Mutants of an antibody Fv against RNA polymerase subunit H

Target, DNA-directed RNA polymerase subunit H from unclassified Candidatus Micrarchaeota: MVGKGFKHFLLPRVELEKNPEAILKKLKLDSVKRLPRVKAEDPSLEGIECKPGDMVRVENKNPVTGLKEEYYRVVVE

Starting Fv, numbered sequentially along each chain: VH: QVQLVQSGAEVKKPGASVKVSCKASGYTFTNYIIHWVRQAPGQGLEWMGYIYPGDGATKYNEKFKGKATMTSDTSASTAYMELSSLRSDDTAVYYCARESRSTWGLDYWGQGTTVTVSS VL: DIVMTQSPSTLSASVGDRVTITCKASQSIDDDLAWYQQKPGKAPKLLISDAKNLQSGVPSRFSGSGSGTEFTLTISSLQPDDFATYFCQQYHTLPFTFGQGTKLEIK

Modelled complex:
């Protein structure tokens, strides 16, 4: 990476997804197990009451375009 | 319980420097960005920049580049902001504030440090 | 820099009134707007993020609306504890910028 420390000017924000079934349908997935994983101890989950099997929504801000980018993870041990 | 406790008020002469501290407790210091915001008398809030103690990276409002230097000491859970070459228009209350990792709002603030610059 | 312009600068109201404070951005900030309350001698307190999302512990009489360039903070029934100065803040583009504030006073 040439001369770059950070890609984003805000740290990724994370919230518990309250309607995981709707998200699975939108993504055309049959289970949260198909999602990329995030460990329950991950720094981004501090302050969030979540447990293994929960879906979390992660949001970044693109520092060039200003557009929000979101993706989903399943919490694991 | 999240808390940010700042150092006490400072009275300085023009040309001096001041270093304001912001001690964090009740959360993992290296997981959250700390912002610095100033409030001059009779004026609103002004964003000065931030530091991420997790890797020491900083971002400055261009207005304060060369004026402000933001550092942190992870072993003391403390963020610092040094102001150099003080002028009378640097008189203000200086706040540290934590960036929420769920909302991006500034969810916890220090009590403020008054810096008065007078001849 | 994105300029945030609040109106009115000062608002006089009585307990029980419905009050509205406006914040306008000089360019679109989507919903990247926070509202803060500040009482004399105290640090600001976060009330609302993403234009409309009420922070935990903030009374439900506070609400926010808007997107793009125009935003409002509404207090549905003013309480004595609500007399303060209110600031909007954009976090869409660096540098982050605040509105100049709206002072809410007892009539």
């Amino acid at each position: 990476m040439v001369g770059k420390g950070f890609k984003h000017f805000l740290l990724p924000r994370v919230e518990l997804e309250k309607n995981p079934e709707a998200i699975l349908k939108k993504l055309k997935l049959d289970s949260v197990k198909r999602l990329p994983r995030v460990k329950a101890e991950d720094p981004s989950l501090e302050g969030i009451e979540c447990k293994p099997g929960d879906m979390v929504r992660v949001e970044n801000k693109n520092p060039v375009t200003g557009l929000k980018e979101e993706y989903y993870r399943v919490v694991v041990e | 319980q999240v808390q940010l406790v700042q150092s006490g008020a400072e009275v300085k002469k023009p040309g001096a420097s001041v270093k304001v501290s912001c001690k964090a407790s009740g959360y993992t210091f290296t997981n959250y960005i700390i912002h610095w915001v100033r409030q001059a008398p009779g004026q609103g809030l002004e964003w000065m920049g931030y530091i991420y103690p997790g890797d020491g990276a900083t971002k400055y409002n261009e207005k304060f580049k060369g004026k402000a230097t933001m550092t942190s000491d992870t072993s003391a859970s403390t963020a610092y902001m040094e102001l150099s070459s003080l002028r009378s228009d640097d008189t203000a209350v200086y706040y540290c504030a934590r960036e929420s990792r769920s909302t991006w709002g500034l969810d916890y603030w220090g009590q403020g440090t008054t810096v008065t610059v007078s001849s | 820099d994105i300029v945030m312009t609040q109106s009115p600068s000062t608002l006089s109201a009585s307990v029980g009134d419905r009050v509205t404070i406006t914040c306008k951005a000089s360019q679109s900030i989507d919903d990247d707007l926070a509202w803060y309350q500040q009482k004399p001698g105290k640090a600001p307190k976060l009330l609302i993020s993403d234009a409309k999302n009420l922070q935990s512990g903030v009374p439900s009489r506070f609400s926010g609306s808007g997107s793009g360039t125009e935003f409002t903070l509404t207090i549905s029934s003013l309480q004595p504890d609500d007399f303060a100065t209110y600031f909007c803040q954009q976090y869409h583009t660096l540098p982050f910028t605040f509105g100049q504030g709206t002072k809410l006073e007892i009539k």

In the starting model, CDR-H1 met target P43 and E46, while CDR-H3 lay along target L10 to V14. The light chain covered target F9 and paired aspartates with target R13, K61 and K68. All structures and binding outcomes here were computed, and none was checked by experiment.

1. Heavy-chain N31Y, in CDR-H1, was predicted to disfavor binding. The asparagine had packed against target P43 and hydrogen-bonded to target E46; tyrosine touched both but lost the bond. New light-chain contacts with target P63 and T65 apparently did not compensate, and the start remained the running best.

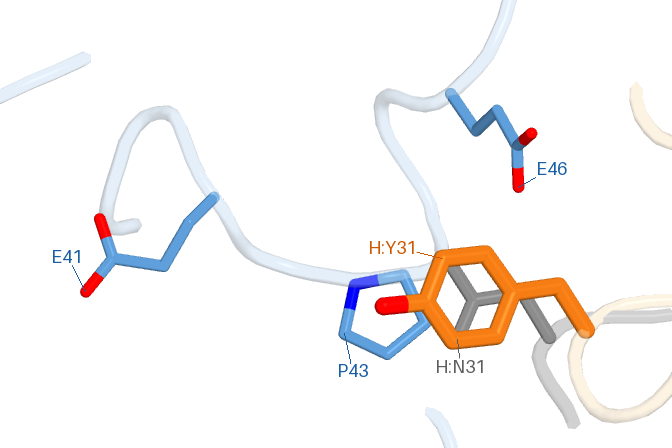
Heavy-chain N31Y near target P43 and E46, with the old side chain gray, the new one orange and target residues blue. Throughout, dashed lines are the polar contacts of just the one model drawn; the description keeps to bonds found in a majority of the models.

2. When heavy-chain N31M+R101F was introduced, predicted binding declined sharply. R101 had rested against target L11 and S44 and bonded to the backbone of P12 and V14, a partly polar setting that may suit phenylalanine poorly. The mutant could not be placed reliably, and neither mutation could be singled out.

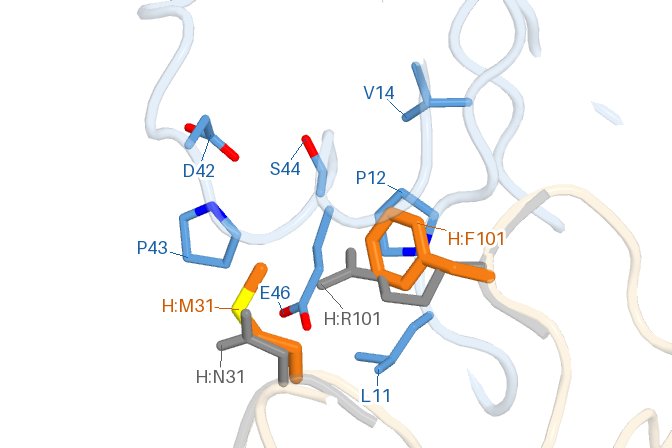
Heavy-chain N31M+R101F overlaid on the earlier pose, near target L11, V14, P43 and E46.

3. With heavy-chain A57L+S102D, modelled recognition of the target deteriorated greatly, leaving no dependable pose. A57 had made no lasting contact, while S102 had grazed target R13, V14 and E15. An aspartate there may have been repelled by E15, though the leucine could also have contributed.

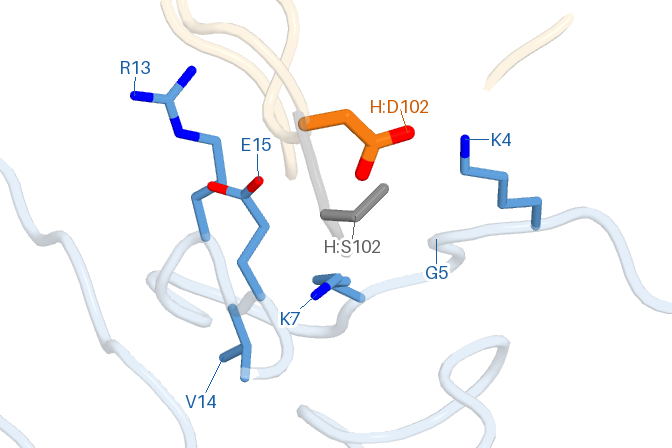
Heavy-chain S102D near target R13, V14 and E15.

4. Heavy-chain Y52T seemed unfavorable to predicted binding. The CDR-H2 tyrosine had leaned on target L11, and threonine, probably too short to reach, lost that contact. Heavy-chain E99 also lost its bond to the L11 backbone, and light-chain packing shifted from target F9 toward P63 and T65.

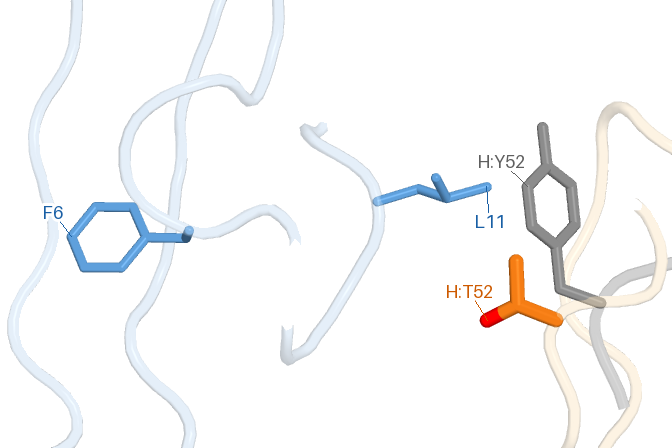
Heavy-chain Y52T near target F6 and L11.

5. Heavy-chain T28N+Y32A, within CDR-H1, was computed to disfavor binding. Both original residues had hydrogen-bonded to target E46, and the tyrosine had also packed against it. The mutant's pose was uncertain, but a weaker hold on this glutamate was a plausible cause.

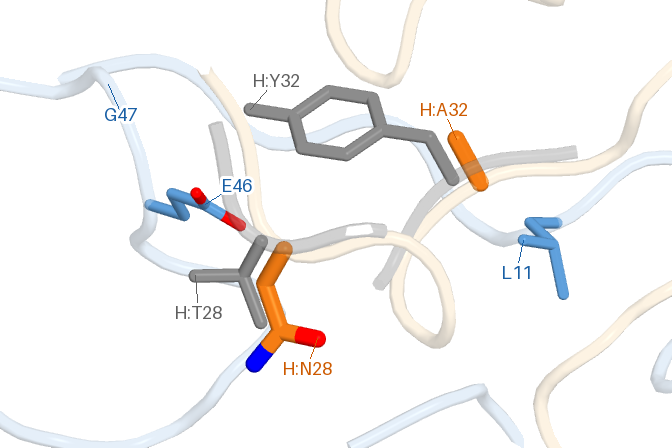
Heavy-chain T28N+Y32A near target L11, E46 and G47.

6. When heavy-chain D55Y + light-chain L94K entered the running best, predicted binding fell steeply and no clear pose emerged. D55 had lacked a steady partner, whereas L94 had lain against target F9. Placing a charge beside that aromatic ring may have been costly.

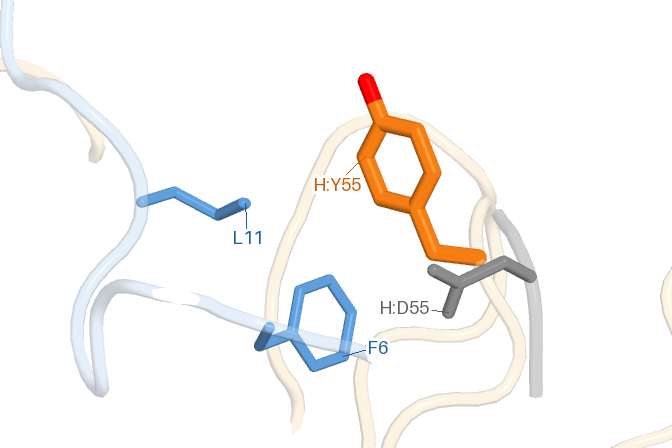
Heavy-chain D55Y overlaid on the earlier pose, near target F6 and L11.

7. With heavy-chain R101N + light-chain H92A, recognition was expected to deteriorate greatly. H92 had bonded to target K61 through its backbone, which alanine could in principle still do. Asparagine, however, lacks the reach with which R101 covered target L11 and S44. Without a trustworthy pose, this explanation stayed tentative.

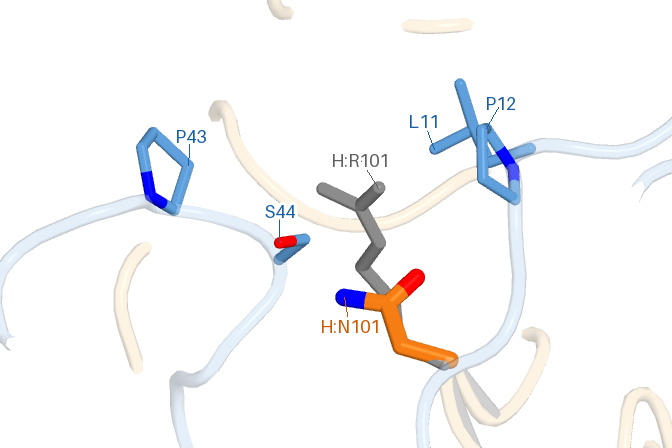
Heavy-chain R101N overlaid on the earlier pose, near target L11, P12 and S44.

8. Light-chain H92F+T93I appeared favorable to predicted binding. F92 kept the backbone bond to target K61 and added packing against target G66, while I93 only brushed target F9 and G66. Glycine leaves backbone exposed for a ring to cover, which may explain the gain, although neither mutation was tested alone. This mutant became the running best.

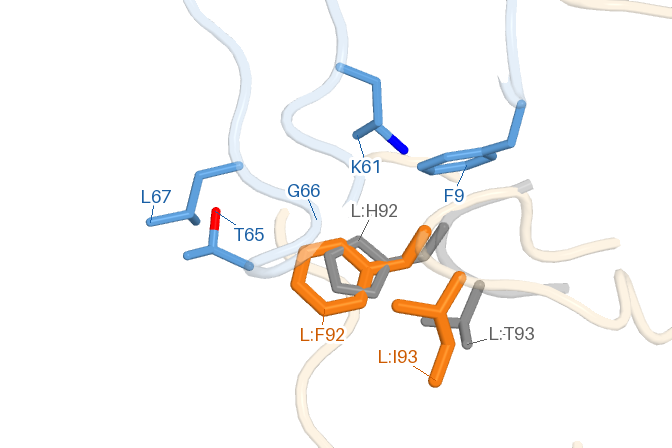
Light-chain H92F+T93I near target F9, K61 and G66.

9. Heavy-chain Y27K+S102L disfavored binding in the prediction. L102 gained packing against target I48, but K27 lost the tyrosine's faint contact with target E46. Neighboring heavy-chain T28 also lost its bonds to E46, although Y32 gained one. The disturbance in CDR-H1 may have outweighed the new packing.

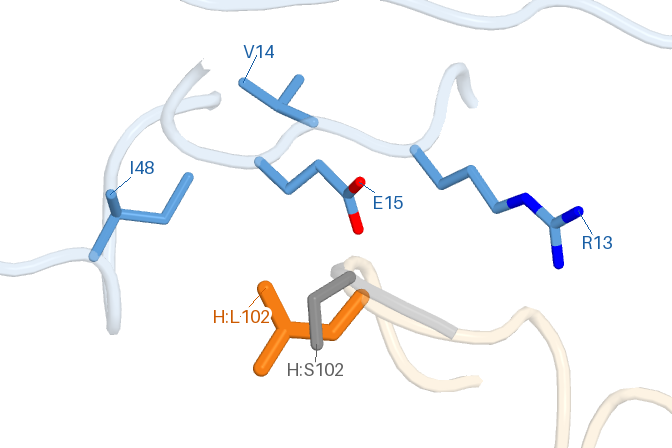
Heavy-chain S102L near target V14, E15 and I48.

10. When heavy-chain N31F+K59Y was introduced, computed binding declined. Like tyrosine earlier, F31 lay against target P43 and E46 without the asparagine's hydrogen bond, and heavy-chain R101 again lost its bond to target P12. Position 59 made no stable contact either way, so the lost bonds were the likelier cause.

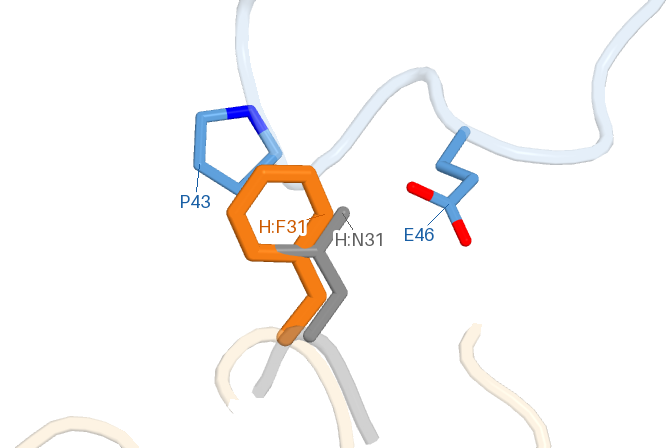
Heavy-chain N31F near target P43 and E46.

11. With light-chain Y91S+L94Y, predicted recognition deteriorated severely, and the Fv had no reliable placement. Y91 had bonded through its backbone to target K61, and L94 had contacted target F9. Shrinking one side chain while enlarging the other may have reshaped CDR-L3.

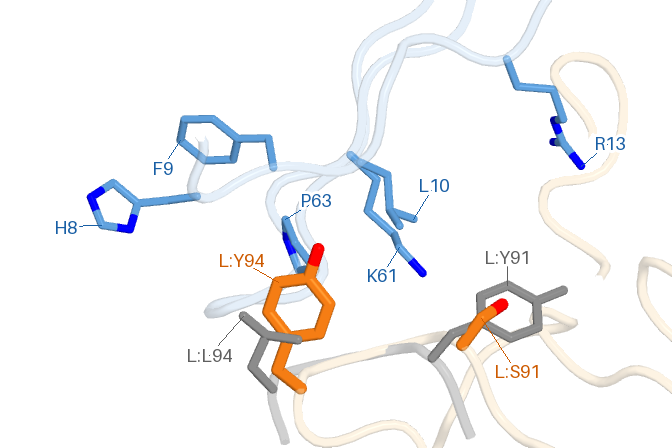
Light-chain Y91S+L94Y near target F9, K61 and P63.

12. Heavy-chain S102R seemed favorable to binding in the model. Serine had only skimmed target R13, V14 and E15. Arginine hydrogen-bonded to the backbone of target V14, S44 and E46 and packed against I48. Its length and its guanidinium group, a good donor to backbone carbonyls, probably let it bridge these separate stretches of the target. The mutation was carried forward.

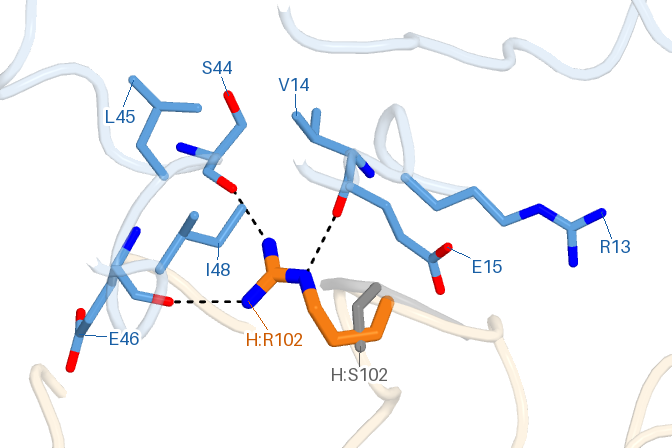
Heavy-chain S102R near target V14, S44, E46 and I48.

13. Heavy-chain G105T + light-chain F96Y was predicted to favor binding. Local contacts did not explain this: position 105 still had no steady partner, and Y96 only grazed target L10, where phenylalanine had packed against F9 and L10. Elsewhere, light-chain D30 gained a salt bridge to target K68, light-chain I93 met target P63, and heavy-chain Y32 bonded to the target E46 backbone. Heavy-chain bonds to target K7, L11 and P12 were lost, suggesting that the Fv had settled differently. Both mutations joined the running best.

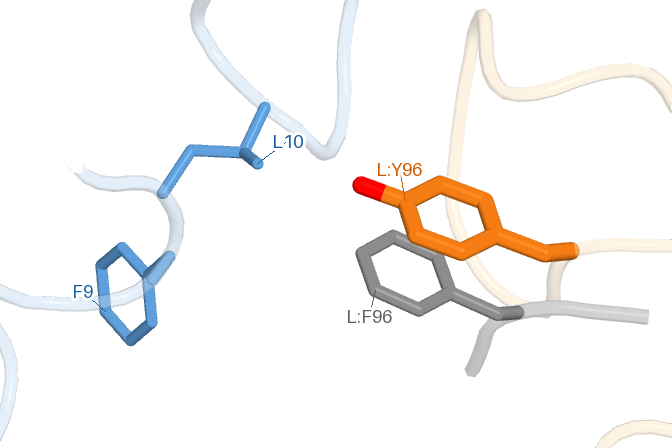
Light-chain F96Y near target F9 and L10.

14. When light-chain Y91F+I93S was introduced, modelled binding declined. F91 kept the backbone bond to target K61, but light-chain D32 lost its salt bridge to that lysine. I93 had by now covered target P63, V64 and T65, a loop that the small, polar serine scarcely reached. Either loss could have mattered.

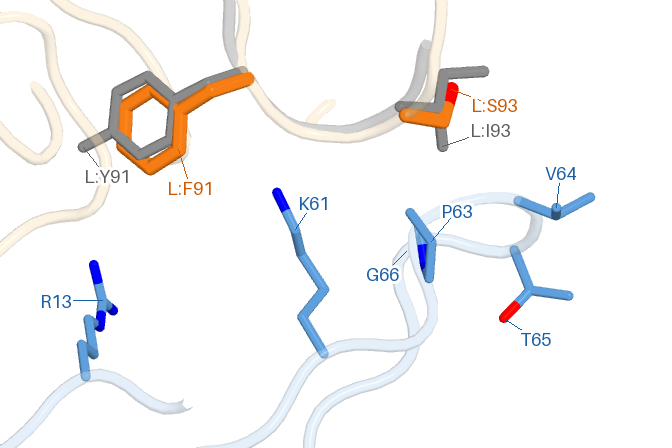
Light-chain Y91F+I93S near target K61, P63, V64 and T65.

15. With heavy-chain Y50Q+Y52D, recognition was predicted to deteriorate sharply, with no credible pose. Y50 had lightly touched target L10, and Y52 had packed against target L11. As with Y52T, smaller polar residues seemed poor partners for this hydrophobic patch.

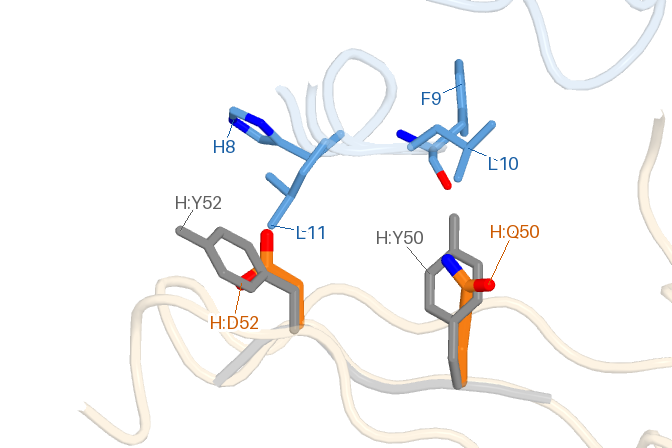
Heavy-chain Y50Q+Y52D overlaid on the earlier pose, near target L10 and L11.

16. Heavy-chain N31Y+W104F appeared strongly unfavorable to predicted binding. W104 had nestled among target L10, R13, E59, N60, K61 and K68 and bonded to the L11 backbone. Phenylalanine is smaller and lacks the indole NH donor. N31Y alone had cost less in the starting design, pointing toward W104F, though the mutant's pose was unresolved.

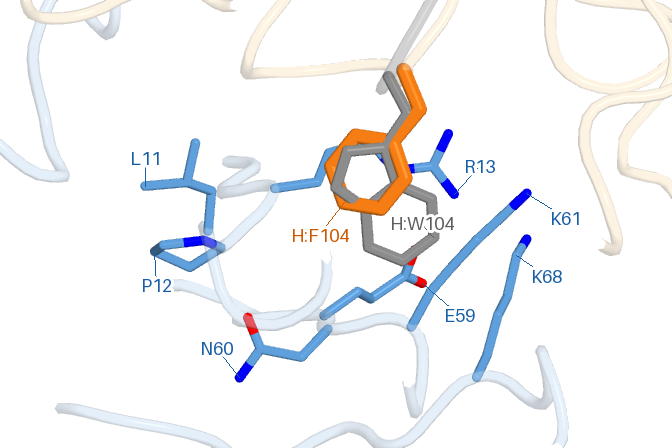
Heavy-chain W104F near target L11, R13, E59 and K61.

17. Heavy-chain N31Y+E99S had a roughly neutral influence on predicted binding. Y31 again traded a hydrogen bond to target E46 for packing, while heavy-chain Y32 moved its bond from that glutamate's backbone to its side chain. S99 lost only a marginal contact with target L10. Either E99S or the mutations already carried may have offset the earlier cost of N31Y. The running best was unchanged.

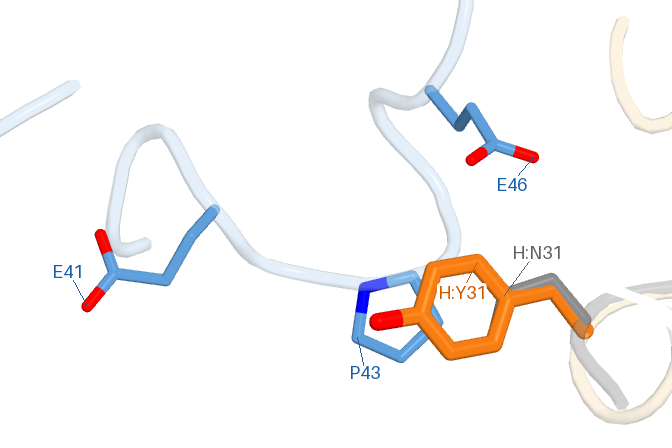
Heavy-chain N31Y near target E41, P43 and E46.

18. When heavy-chain R101K + light-chain F92V was introduced, predicted binding declined greatly. Lysine kept the backbone pairing with target V14 and bonded to target P43, but lost the packing against L11 and S44. Valine made only glancing contact with target G66. The light chain also lost its D30 salt bridge to target K68 and its I93 contact with target V64. Reduced packing at either mutated site could have been responsible.

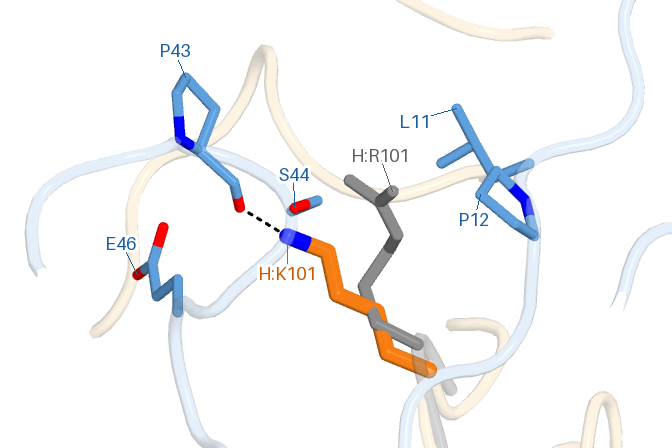
Heavy-chain R101K near target L11, P43 and S44.

The overall best was mutant 13, carrying heavy-chain S102R+G105T and light-chain H92F+T93I+F96Y. It was predicted to bind far better than the start, with moderate confidence in the modelled interface.

Final Fv: VH: QVQLVQSGAEVKKPGASVKVSCKASGYTFTNYIIHWVRQAPGQGLEWMGYIYPGDGATKYNEKFKGKATMTSDTSASTAYMELSSLRSDDTAVYYCARESRRTWTLDYWGQGTTVTVSS VL: DIVMTQSPSTLSASVGDRVTITCKASQSIDDDLAWYQQKPGKAPKLLISDAKNLQSGVPSRFSGSGSGTEFTLTISSLQPDDFATYFCQQYFILPYTFGQGTKLEIK

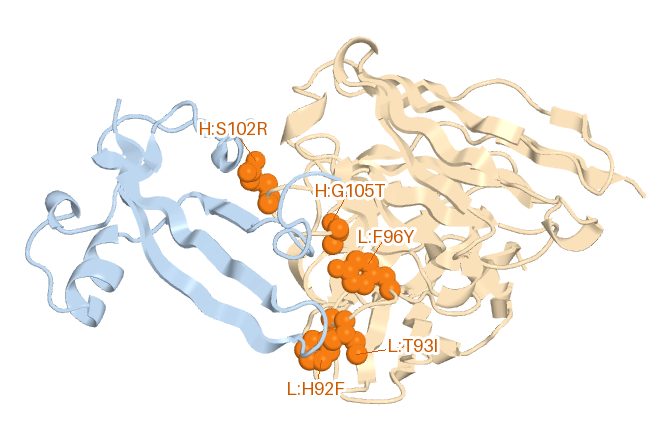
The final complex, with the target pale blue, the Fv pale orange and side chains that differ from the start as orange spheres.

The predictions favored a heavy-chain CDR-H3 with tryptophan at 104 between target R13 and K61, arginine at 101 across target L11 and S44, and arginine at 102 reaching the backbone of target V14, S44 and E46. Only that last gain was isolated by a single mutation. Around this core, they favored an aromatic ring at heavy-chain 52 against target L11, and hydrogen-bonding residues at heavy-chain 28, 31 and 32 for target E46. On the light chain, they favored aspartates at 30, 32 and 50 facing target K68, K61 and R13, with bulky hydrophobic residues at 92 and 93 over the target loop from P63 to G66.

Aromatics at heavy-chain 31 brought no predicted benefit. The changes to avoid, judged mostly from paired mutations, were replacing heavy-chain R101 or W104, small polar residues at heavy-chain 52, an acid at heavy-chain 102, smaller side chains at light-chain 91 to 93, and lysine or tyrosine at light-chain 94.